Target, a DUF1902 domain-containing protein from Candidatus Kaiserbacteria: MNTFEKGTVKILLYKDTESGVWYGSALEFNLTVDGDDREVVFLELSRAIKDYIVSAREIGSAALLNQEADPDLLALWYAHSENRALATPSPYTPYLAGTESIAHG

Starting antibody Fv: VH: EVQLVESGGGLVQPGGSLRLSCAASGYTFSIFYTHWVRQAPGKGLEWVGYNRVYGSTINYNEKFKGRFTISSDKSKNTAYLQMNSLRAEDTAVYYCSRSFLEILPTYWGQGTLVTVSS VL: DIQMTQSPSSLSASVGDRVTITCRASQAIDDELAWYQQKPGKAPKLLIYSASSLFTGVPSRFSGSGSGTDFTLTISSLQPEDFATYYCQELYSLPITFGQGTKVEIK

Co-folded model of the target and the binder:
């Protein structure tokens, strides 16, 4: 699975449909950031992923890079990436479902 | 580079109030715990509490609950410690510390001195 | 709350000596213990976490051992820059508690 120098993490950029708040999540890290501006949230998520990987390396825990994802977010990720509807409605509107590479340096 | 800079310490009379600041840089402030730890002159370390912006998590050492309030401002990457009803025994250097795990203060600021005396 | 008791309270040693500091928890805490170094006028620095895991950038002359209630920090060959006070901290529960400290003085 993921190491400190190699792997990928699923990323999801989404909005709470009722509140309008934006979220960015790294699924196998169970890491989420939020904000009012979609582009700022995406930038913050990118920075948070780097900080998270560095911190996991500092304490020698590859397990923190290979957590079980929230099943509702994972379902939303697959549905959006495959252009499919969910079996049940989500309170979130997805905008981006992609991956981020784990690389040393 | 991870940096934390405490400020706001000084001389205050018993019964007074003071707000300490912890300005953070070089990391994503919102996803790390910020701890407050104090050290009375010539004494050991005493945990005050922590918070984290992500998850809106706050915990206090019960010894200080009701007199001390921890908060933060994500837009300024700054944590705060509001201290009320100060007593002489609150005289200490106050540190803030970044923690990736909930209970492992890892990177520390240089501290700010609070002196409570008449 | 967990009480952390360090011994000795202070010690004097020469450069090159092997130095051992102990920490006892009032209850079993598995391997959930950290060690910090603090030099006069400076903030603490993390040395060891999870009883024996060396934090990044810490010299290999520092080592930790123990589990349950009894833990040891060892400096295999004391250097002049190791003059400091050392604290243990349990990572087991809230509130976070520290030992009272061990001051290491260079002869």
């Amino acid at each position: 699975m993921n190491t400190f120098e190699k792997g990928t993490v699923k990323i999801l950029l989404y909005k709470d449909t009722e509140s309008g708040v934006w979220y960015g999540s790294a699924l196998e890290f169970n890491l989420t950031v939020d904000g009012d501006d979609r582009e700022v949230v995406f930038l913050e998520l990118s920075r948070a992923i780097k900080d998270y990987i560095v911190s996991a390396r500092e304490i020698g825990s590859a397990a923190l890079l290979n957590q079980e994802a929230d099943p509702d977010l994972l379902a939303l990720w697959y549905a959006h990436s495959e252009n499919r509807a969910l079996a049940t409605p989500s309170p979130y509107t997805p905008y981006l479902a992609g991956t981020e590479s784990i690389a040393h340096g | 580079e991870v940096q934390l800079v405490e400020s706001g310490g000084g001389l205050v009379q018993p019964g007074g109030s003071l707000r300490l600041s912890c300005a953070a840089s070089g990391y994503t402030f919102s996803i790390f715990y910020t701890h407050w730890v104090r050290q009375a002159p010539g004494k050991g370390l005493e945990w005050v509490g922590y918070n984290r912006v992500y998850g809106s998590t706050i915990n206090y050492n019960e010894k200080f609950k009701g007199r001390f309030t921890i908060s933060s401002d994500k837009s300024k990457n700054t944590a705060y410690l509001q201290m009320n009803s100060l007593r002489a025994e609150d005289t200490a250097v106050y540190y803030c510390s970044r923690s990736f795990l909930e209970i492992l203060p890892t990177y520390w600021g240089q501290g700010t001195l609070v002196t409570v005396s008449s | 709350d967990i009480q952390m008791t360090q011994s000795p309270s202070s010690l004097s040693a020469s450069v090159g000596d092997r130095v051992t500091i102990t920490c006892r928890a009032s209850q079993a805490i598995d391997d959930e213990l950290a060690w910090y170094q603090q030099k006069p006028g400076k903030a603490p620095k993390l040395l060891i976490y999870s009883a024996s895991s060396l934090f990044t950038g810490v010299p290999s002359r520092f080592s930790g051992s123990g589990s349950g209630t009894d833990f040891t920090l060892t400096i295999s060959s004391l250097q002049p820059e190791d003059f400091a006070t050392y604290y243990c901290q349990e990572l087991y529960s809230l509130p976070i508690t520290f030992g009272q400290g061990t001051k290491v003085e260079i002869k």

The site comprised a helical face of the target (E44 to I59, with nearby G60 and L64) and an adjoining strand (N30 to D34). Binder residues are marked HC (heavy chain) or LC (light chain) and numbered sequentially along each chain. All structures and binding changes came from a model's predictions, and none was measured.

At the start, HC CDR-H1 lay across target A48, D51 and S55, while HC CDR-H2 and framework HC K74 reached the strand. HC CDR-H3 covered the stretch from target Y52 to L64, and LC Y49, F55 and T56 gathered around target E58 and I59. Each trial was compared with the parent sequence, the best design up to that point.

Trial 1 combined HC T28Y in CDR-H1 with HC R98H in CDR-H3, and the model indicated a greatly weakened interface. HC T28 had rested against target A48 and hydrogen-bonded to target D51, while HC R98 had formed a salt bridge with target E58. The variant could not be placed reliably. A bulky tyrosine and a shorter, mostly neutral histidine may each have disrupted these polar contacts, but their effects were not separated. Neither edit was kept.

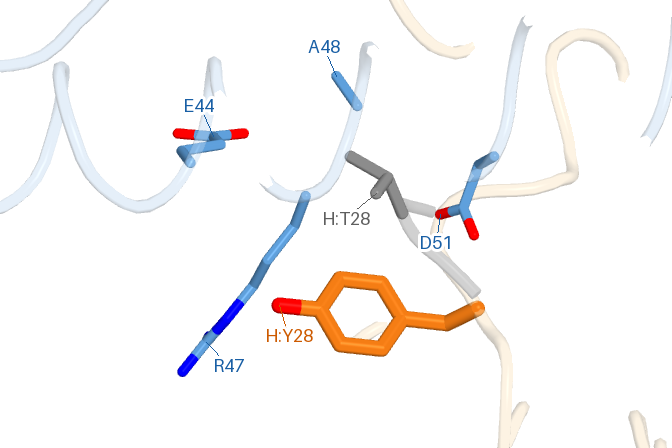
HC T28Y overlaid on the parent pose near target E44, R47, A48 and D51, with the old side chain in gray, the new one in orange and target residues in blue. In every panel, a dashed line is a polar contact in that particular model; some don't hold up in repeat predictions, and the text doesn't count them.

Trial 2 made the edit HC Y54Q in CDR-H2, with which the target was predicted to be held much more tightly. The tyrosine had leaned on target T32, whereas the glutamine hydrogen-bonded to the backbone of target N30 and T32. An exposed strand offers backbone groups for pairing, which a flexible amide probably satisfied better than a ring could. This variant became the parent sequence.

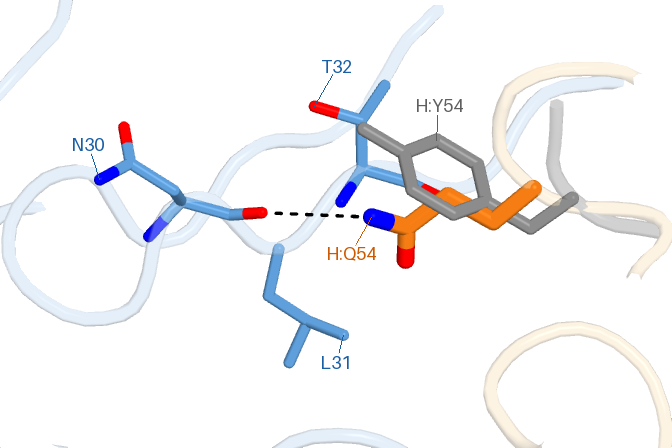
HC Y54Q beside target N30, L31 and T32.

Trial 3 paired HC F100L with HC T106E, both in CDR-H3, and the predicted result was, in a word, better. HC L100 retained the phenylalanine's contacts with target Y52, S55, A56 and L64, though not with I59. HC E106 grazed target S55 and I59, where the threonine had made no lasting contact. In addition, HC I31 now reached target Y52 and HC L101 reached target L64. The smaller leucine may have let neighboring side chains settle closer, although neither edit was tested alone. Both were carried forward.

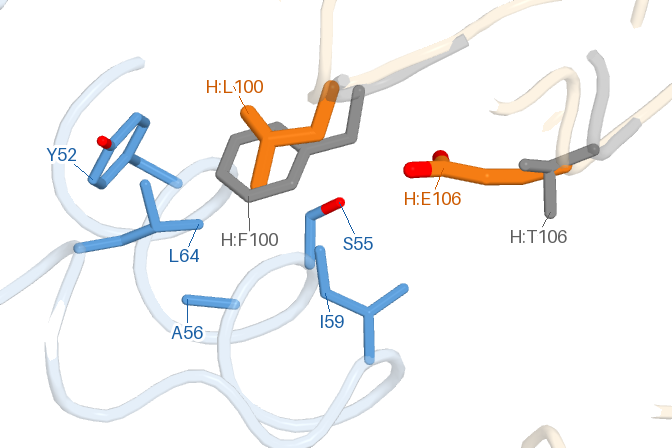
HC F100L and HC T106E with target Y52, S55, A56, I59 and L64.

For trial 4, HC S56G in CDR-H2, the model expected binding to hold about level. Neither serine nor glycine engaged the target consistently, so removing the side chain apparently cost little. The parent sequence was retained.

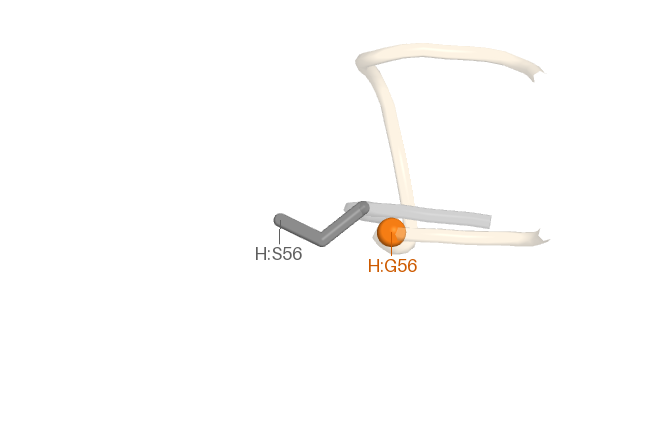
HC S56G, with no target residue near enough to be drawn.

Trial 5 introduced HC S30E in CDR-H1 and LC F55Y in CDR-L2, and the predicted effect on affinity was strongly detrimental. HC S30 had only brushed target V33 and E44, and the glutamate put a negative charge close to that same E44. LC Y55 lay against target E58, as the phenylalanine had, and also against I59. Meanwhile, HC R98 lost its salt bridge to target E58 and a hydrogen bond to target S55. Charge repulsion was a plausible cause, but the tyrosine may have contributed, and both edits were dropped.

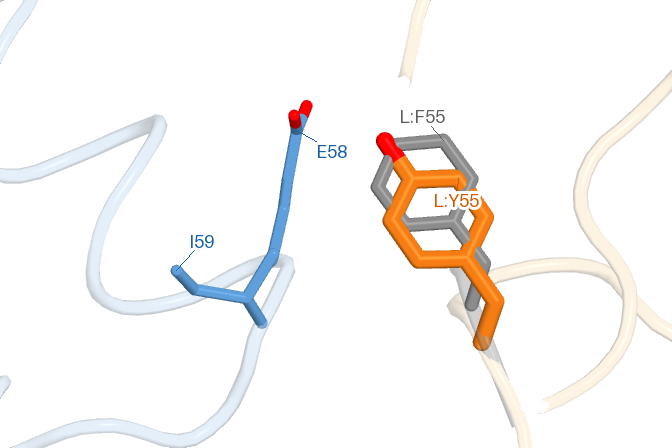
LC F55Y next to target E58 and I59.

Trial 6 tested HC Y107F in CDR-H3, which, per the model, probably lowered affinity sharply. The tyrosine had both hydrogen-bonded to target E58 and pressed against it, while the phenylalanine made only glancing contact. Since the edit removed just the hydroxyl, that group appeared to anchor the ring at the carboxylate. The tyrosine stayed.

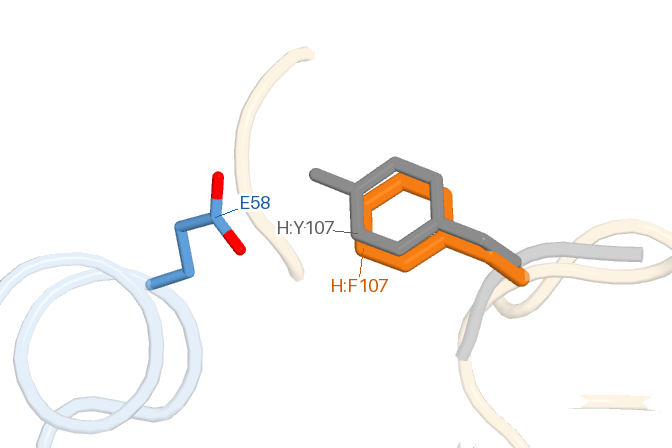
HC Y107F next to target E58.

In trial 7, LC I96L in CDR-L3 left the modelled interface about as strong as before. Neither isomer made sustained contact with the target, consistent with a conservative exchange away from the site. The edit was not adopted.

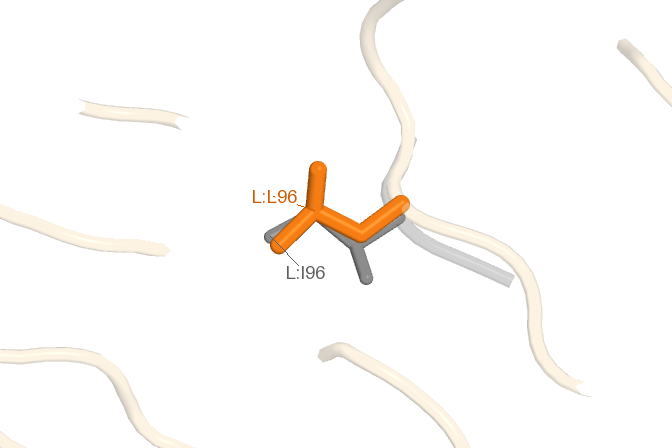
LC I96L, with no target residue within drawing range.

Trial 8 joined HC I31T in CDR-H1 to LC F55Y, and the target was expected to be held far more weakly. HC I31 had nestled among target L31, A48 and Y52, but the threonine reached only L31. LC Y55 kept its contact with target E58 and added a hydrogen bond to it, while HC L100 lost touch with target L64. A smaller, more polar residue probably filled the hydrophobic patch poorly, though the loss could not be assigned to it alone. Both edits were discarded.

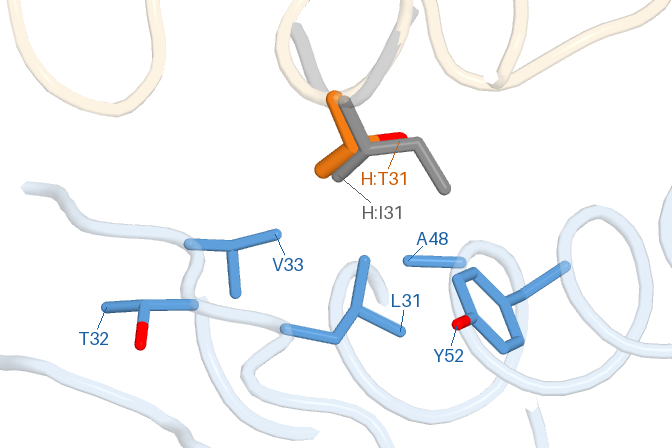
HC I31T among target L31, T32, V33, A48 and Y52.

Trial 9 made the framework edit LC Y49E, and the prediction was much worse. The tyrosine had lain against target I59 and hydrogen-bonded to the backbone of target I59 and G60. Glutamate preserved the packing but not those bonds, and HC I31 lost its contact with target Y52. A carboxylate cannot donate a hydrogen bond to backbone carbonyls, which may explain why it suited the end of this helix poorly. The parent sequence stood.

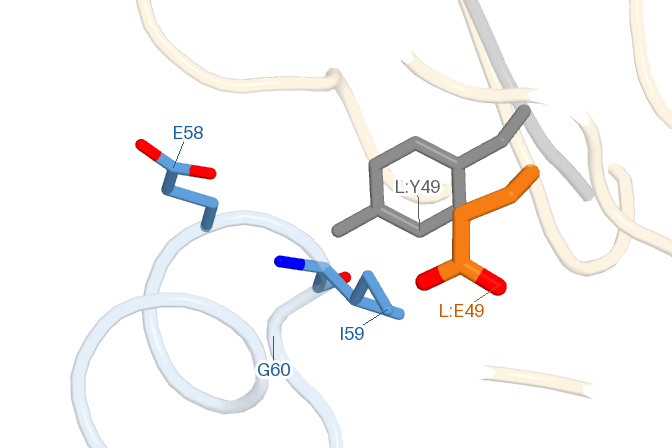
LC Y49E near target E58, I59 and G60.

For trial 10, HC S30H with HC L100H, the model expected binding to fall steeply. The serine had sat at the edge of target V33 and E44, and the leucine had covered target Y52, S55, A56 and L64. No dependable binding arrangement emerged for the variant. Histidine may have been too large at the first position or too polar at the second, and neither edit was kept.

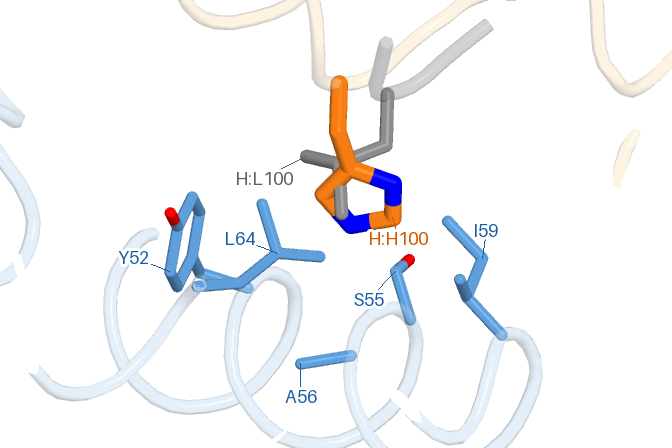
HC L100H with target Y52, S55, A56, I59 and L64.

Trial 11 introduced LC F55D alone, with a strongly detrimental effect on computed affinity. Where the ring had rested on target E58, aspartate scarcely reached it. HC R98 also lost its bonds to target S55 and E58, and LC Y49 lost its bond to the backbone of target G60. Replacing a nonpolar surface with an acid beside a target acid probably unsettled the surrounding network. The edit was rejected.

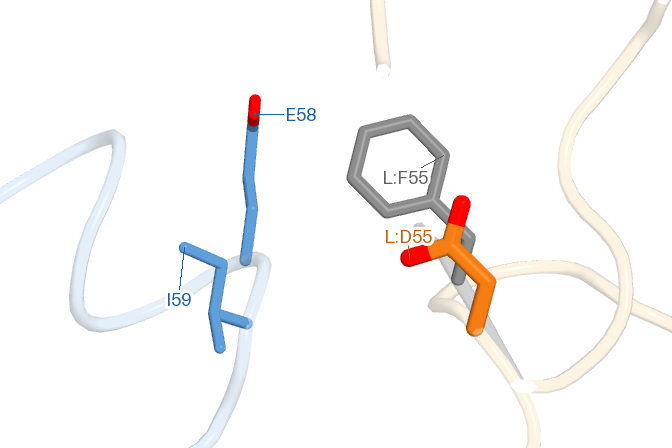
LC F55D beside target E58 and I59.

Trial 12 combined HC I103K in CDR-H3 with LC L91T in CDR-L3, which, according to the model, probably boosted affinity. Neither position contacted the target steadily before or after, so the contacts did not explain the gain. An indirect effect on loop shape or overall charge was possible. Both edits entered the parent sequence.

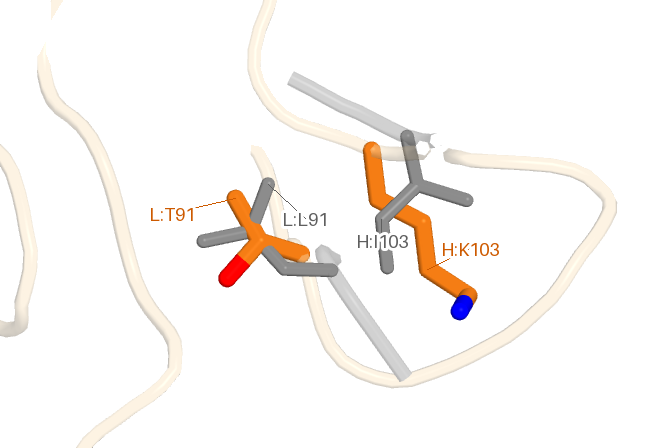
HC I103K and LC L91T, with no target residue close enough to be shown.

In trial 13, HC F32Y in CDR-H1 together with LC F55Y weakened the predicted interface. HC Y32 kept the ring's contacts with target D51 and S55 and added hydrogen bonds to the D51 backbone and to S55. LC Y55 still lay against target E58. However, HC R98 lost its bond to target S55, and HC L100 lost contact with target A56 and L64. The new bonds may have come at the expense of existing interactions, and neither edit was retained. LC F55Y had now appeared in three unfavorable pairs, but never alone.

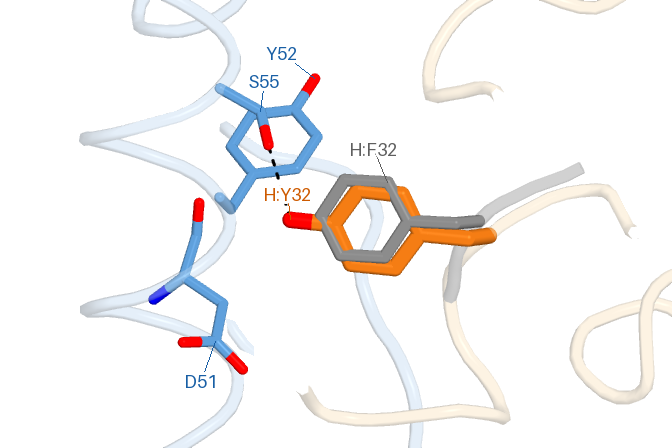
HC F32Y with target D51, Y52 and S55.

Trial 14 paired HC I31T with HC L100D, and the model suggested a far weaker hold on the target. HC I31 had contacted target L31, A48 and Y52, and HC L100 had spanned target Y52, S55, A56, I59 and L64. The model found no convincing placement for the variant. Both edits put polar groups against largely nonpolar surfaces, where burying a charge would be especially costly. The parent sequence was unchanged.

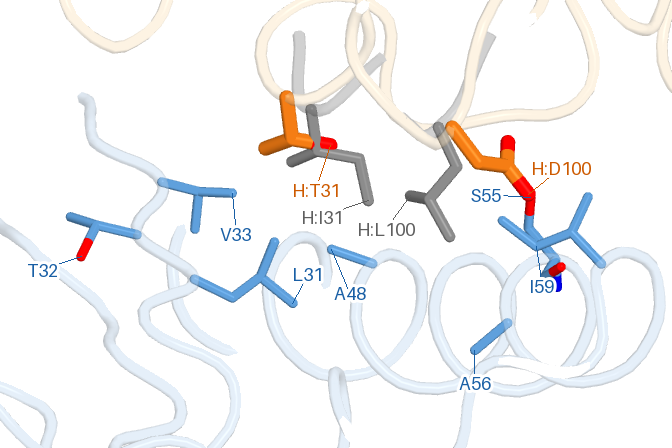
HC L100D and HC I31T overlaid on the parent pose, with target L31, T32, V33, A48, S55, A56 and I59.

Trial 15 combined HC I31Y with LC F55H, and the predicted outcome was far worse. The position of the variant on the target was uncertain, so its contacts could not be read. Tyrosine may have crowded the space that isoleucine filled between target L31, A48 and Y52, and histidine may have been a poor substitute for the phenyl ring against target E58. Both edits were set aside.

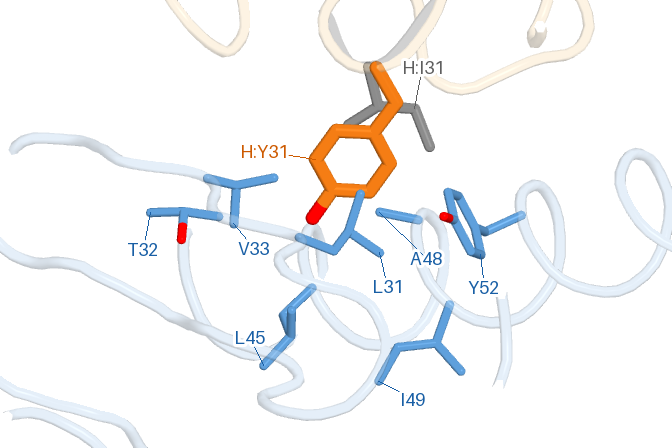
HC I31Y overlaid on the parent pose among target L31, T32, V33, L45, A48, I49 and Y52.

For trial 16, HC Y27A in CDR-H1 with LC F55L, the model expected a large fall in binding. HC Y27 had only skimmed target D51, while LC F55 had rested on target E58. The variant again lacked a trustworthy pose. The tyrosine may have supported the shape of its loop, or leucine may have failed to replace the flat ring. Neither edit was kept.

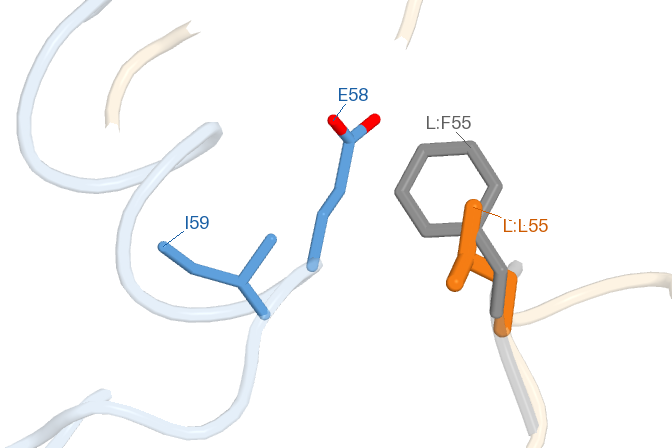
LC F55L overlaid on the parent pose near target E58 and I59.

The best design was that of trial 12, carrying HC Y54Q, F100L, I103K and T106E and LC L91T. It had a confidently modelled interface and was predicted to bind far better than the start.

Final sequence: VH: EVQLVESGGGLVQPGGSLRLSCAASGYTFSIFYTHWVRQAPGKGLEWVGYNRVQGSTINYNEKFKGRFTISSDKSKNTAYLQMNSLRAEDTAVYYCSRSLLEKLPEYWGQGTLVTVSS VL: DIQMTQSPSSLSASVGDRVTITCRASQAIDDELAWYQQKPGKAPKLLIYSASSLFTGVPSRFSGSGSGTDFTLTISSLQPEDFATYYCQETYSLPITFGQGTKVEIK

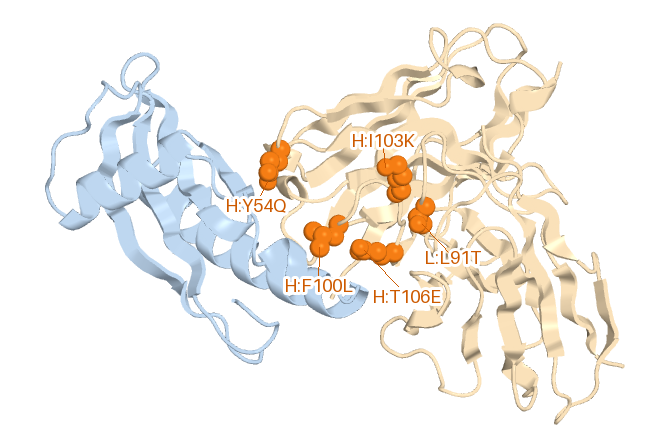
The whole final complex, with the target in pale blue, the binder in pale orange and side chains that differ from the start as orange spheres.

Overall, the predictions favored a hydrophobic center bordered by well-placed polar groups. The center used medium-sized aliphatic side chains: HC I31 against target L31, A48 and Y52, and HC L100 and L101 toward target I59 and L64, with HC F32 over target D51 and S55. At the strand, glutamine was preferred to tyrosine at HC 54, and HC K74 paired with target D34 and E44. Along the helix, the favored design kept HC T28 bonded to target D51 and HC R98 to target S55. The helix end called for aromatic residues: HC Y107 with its hydroxyl on target E58, LC F55 against the same residue, and LC Y49 bonded to the backbone of target G60.

The predictions argued against acids at LC 49 and LC 55 and against removing the HC Y107 hydroxyl. Less directly, because the edits came in pairs, they disfavored an acid at HC 30, polar residues at HC 100, and a smaller polar or bulkier residue at HC 31. Acids were not excluded everywhere, since the best design tolerated HC E106 near target E58, and added hydrogen bonds did not ensure a predicted gain when existing contacts were lost.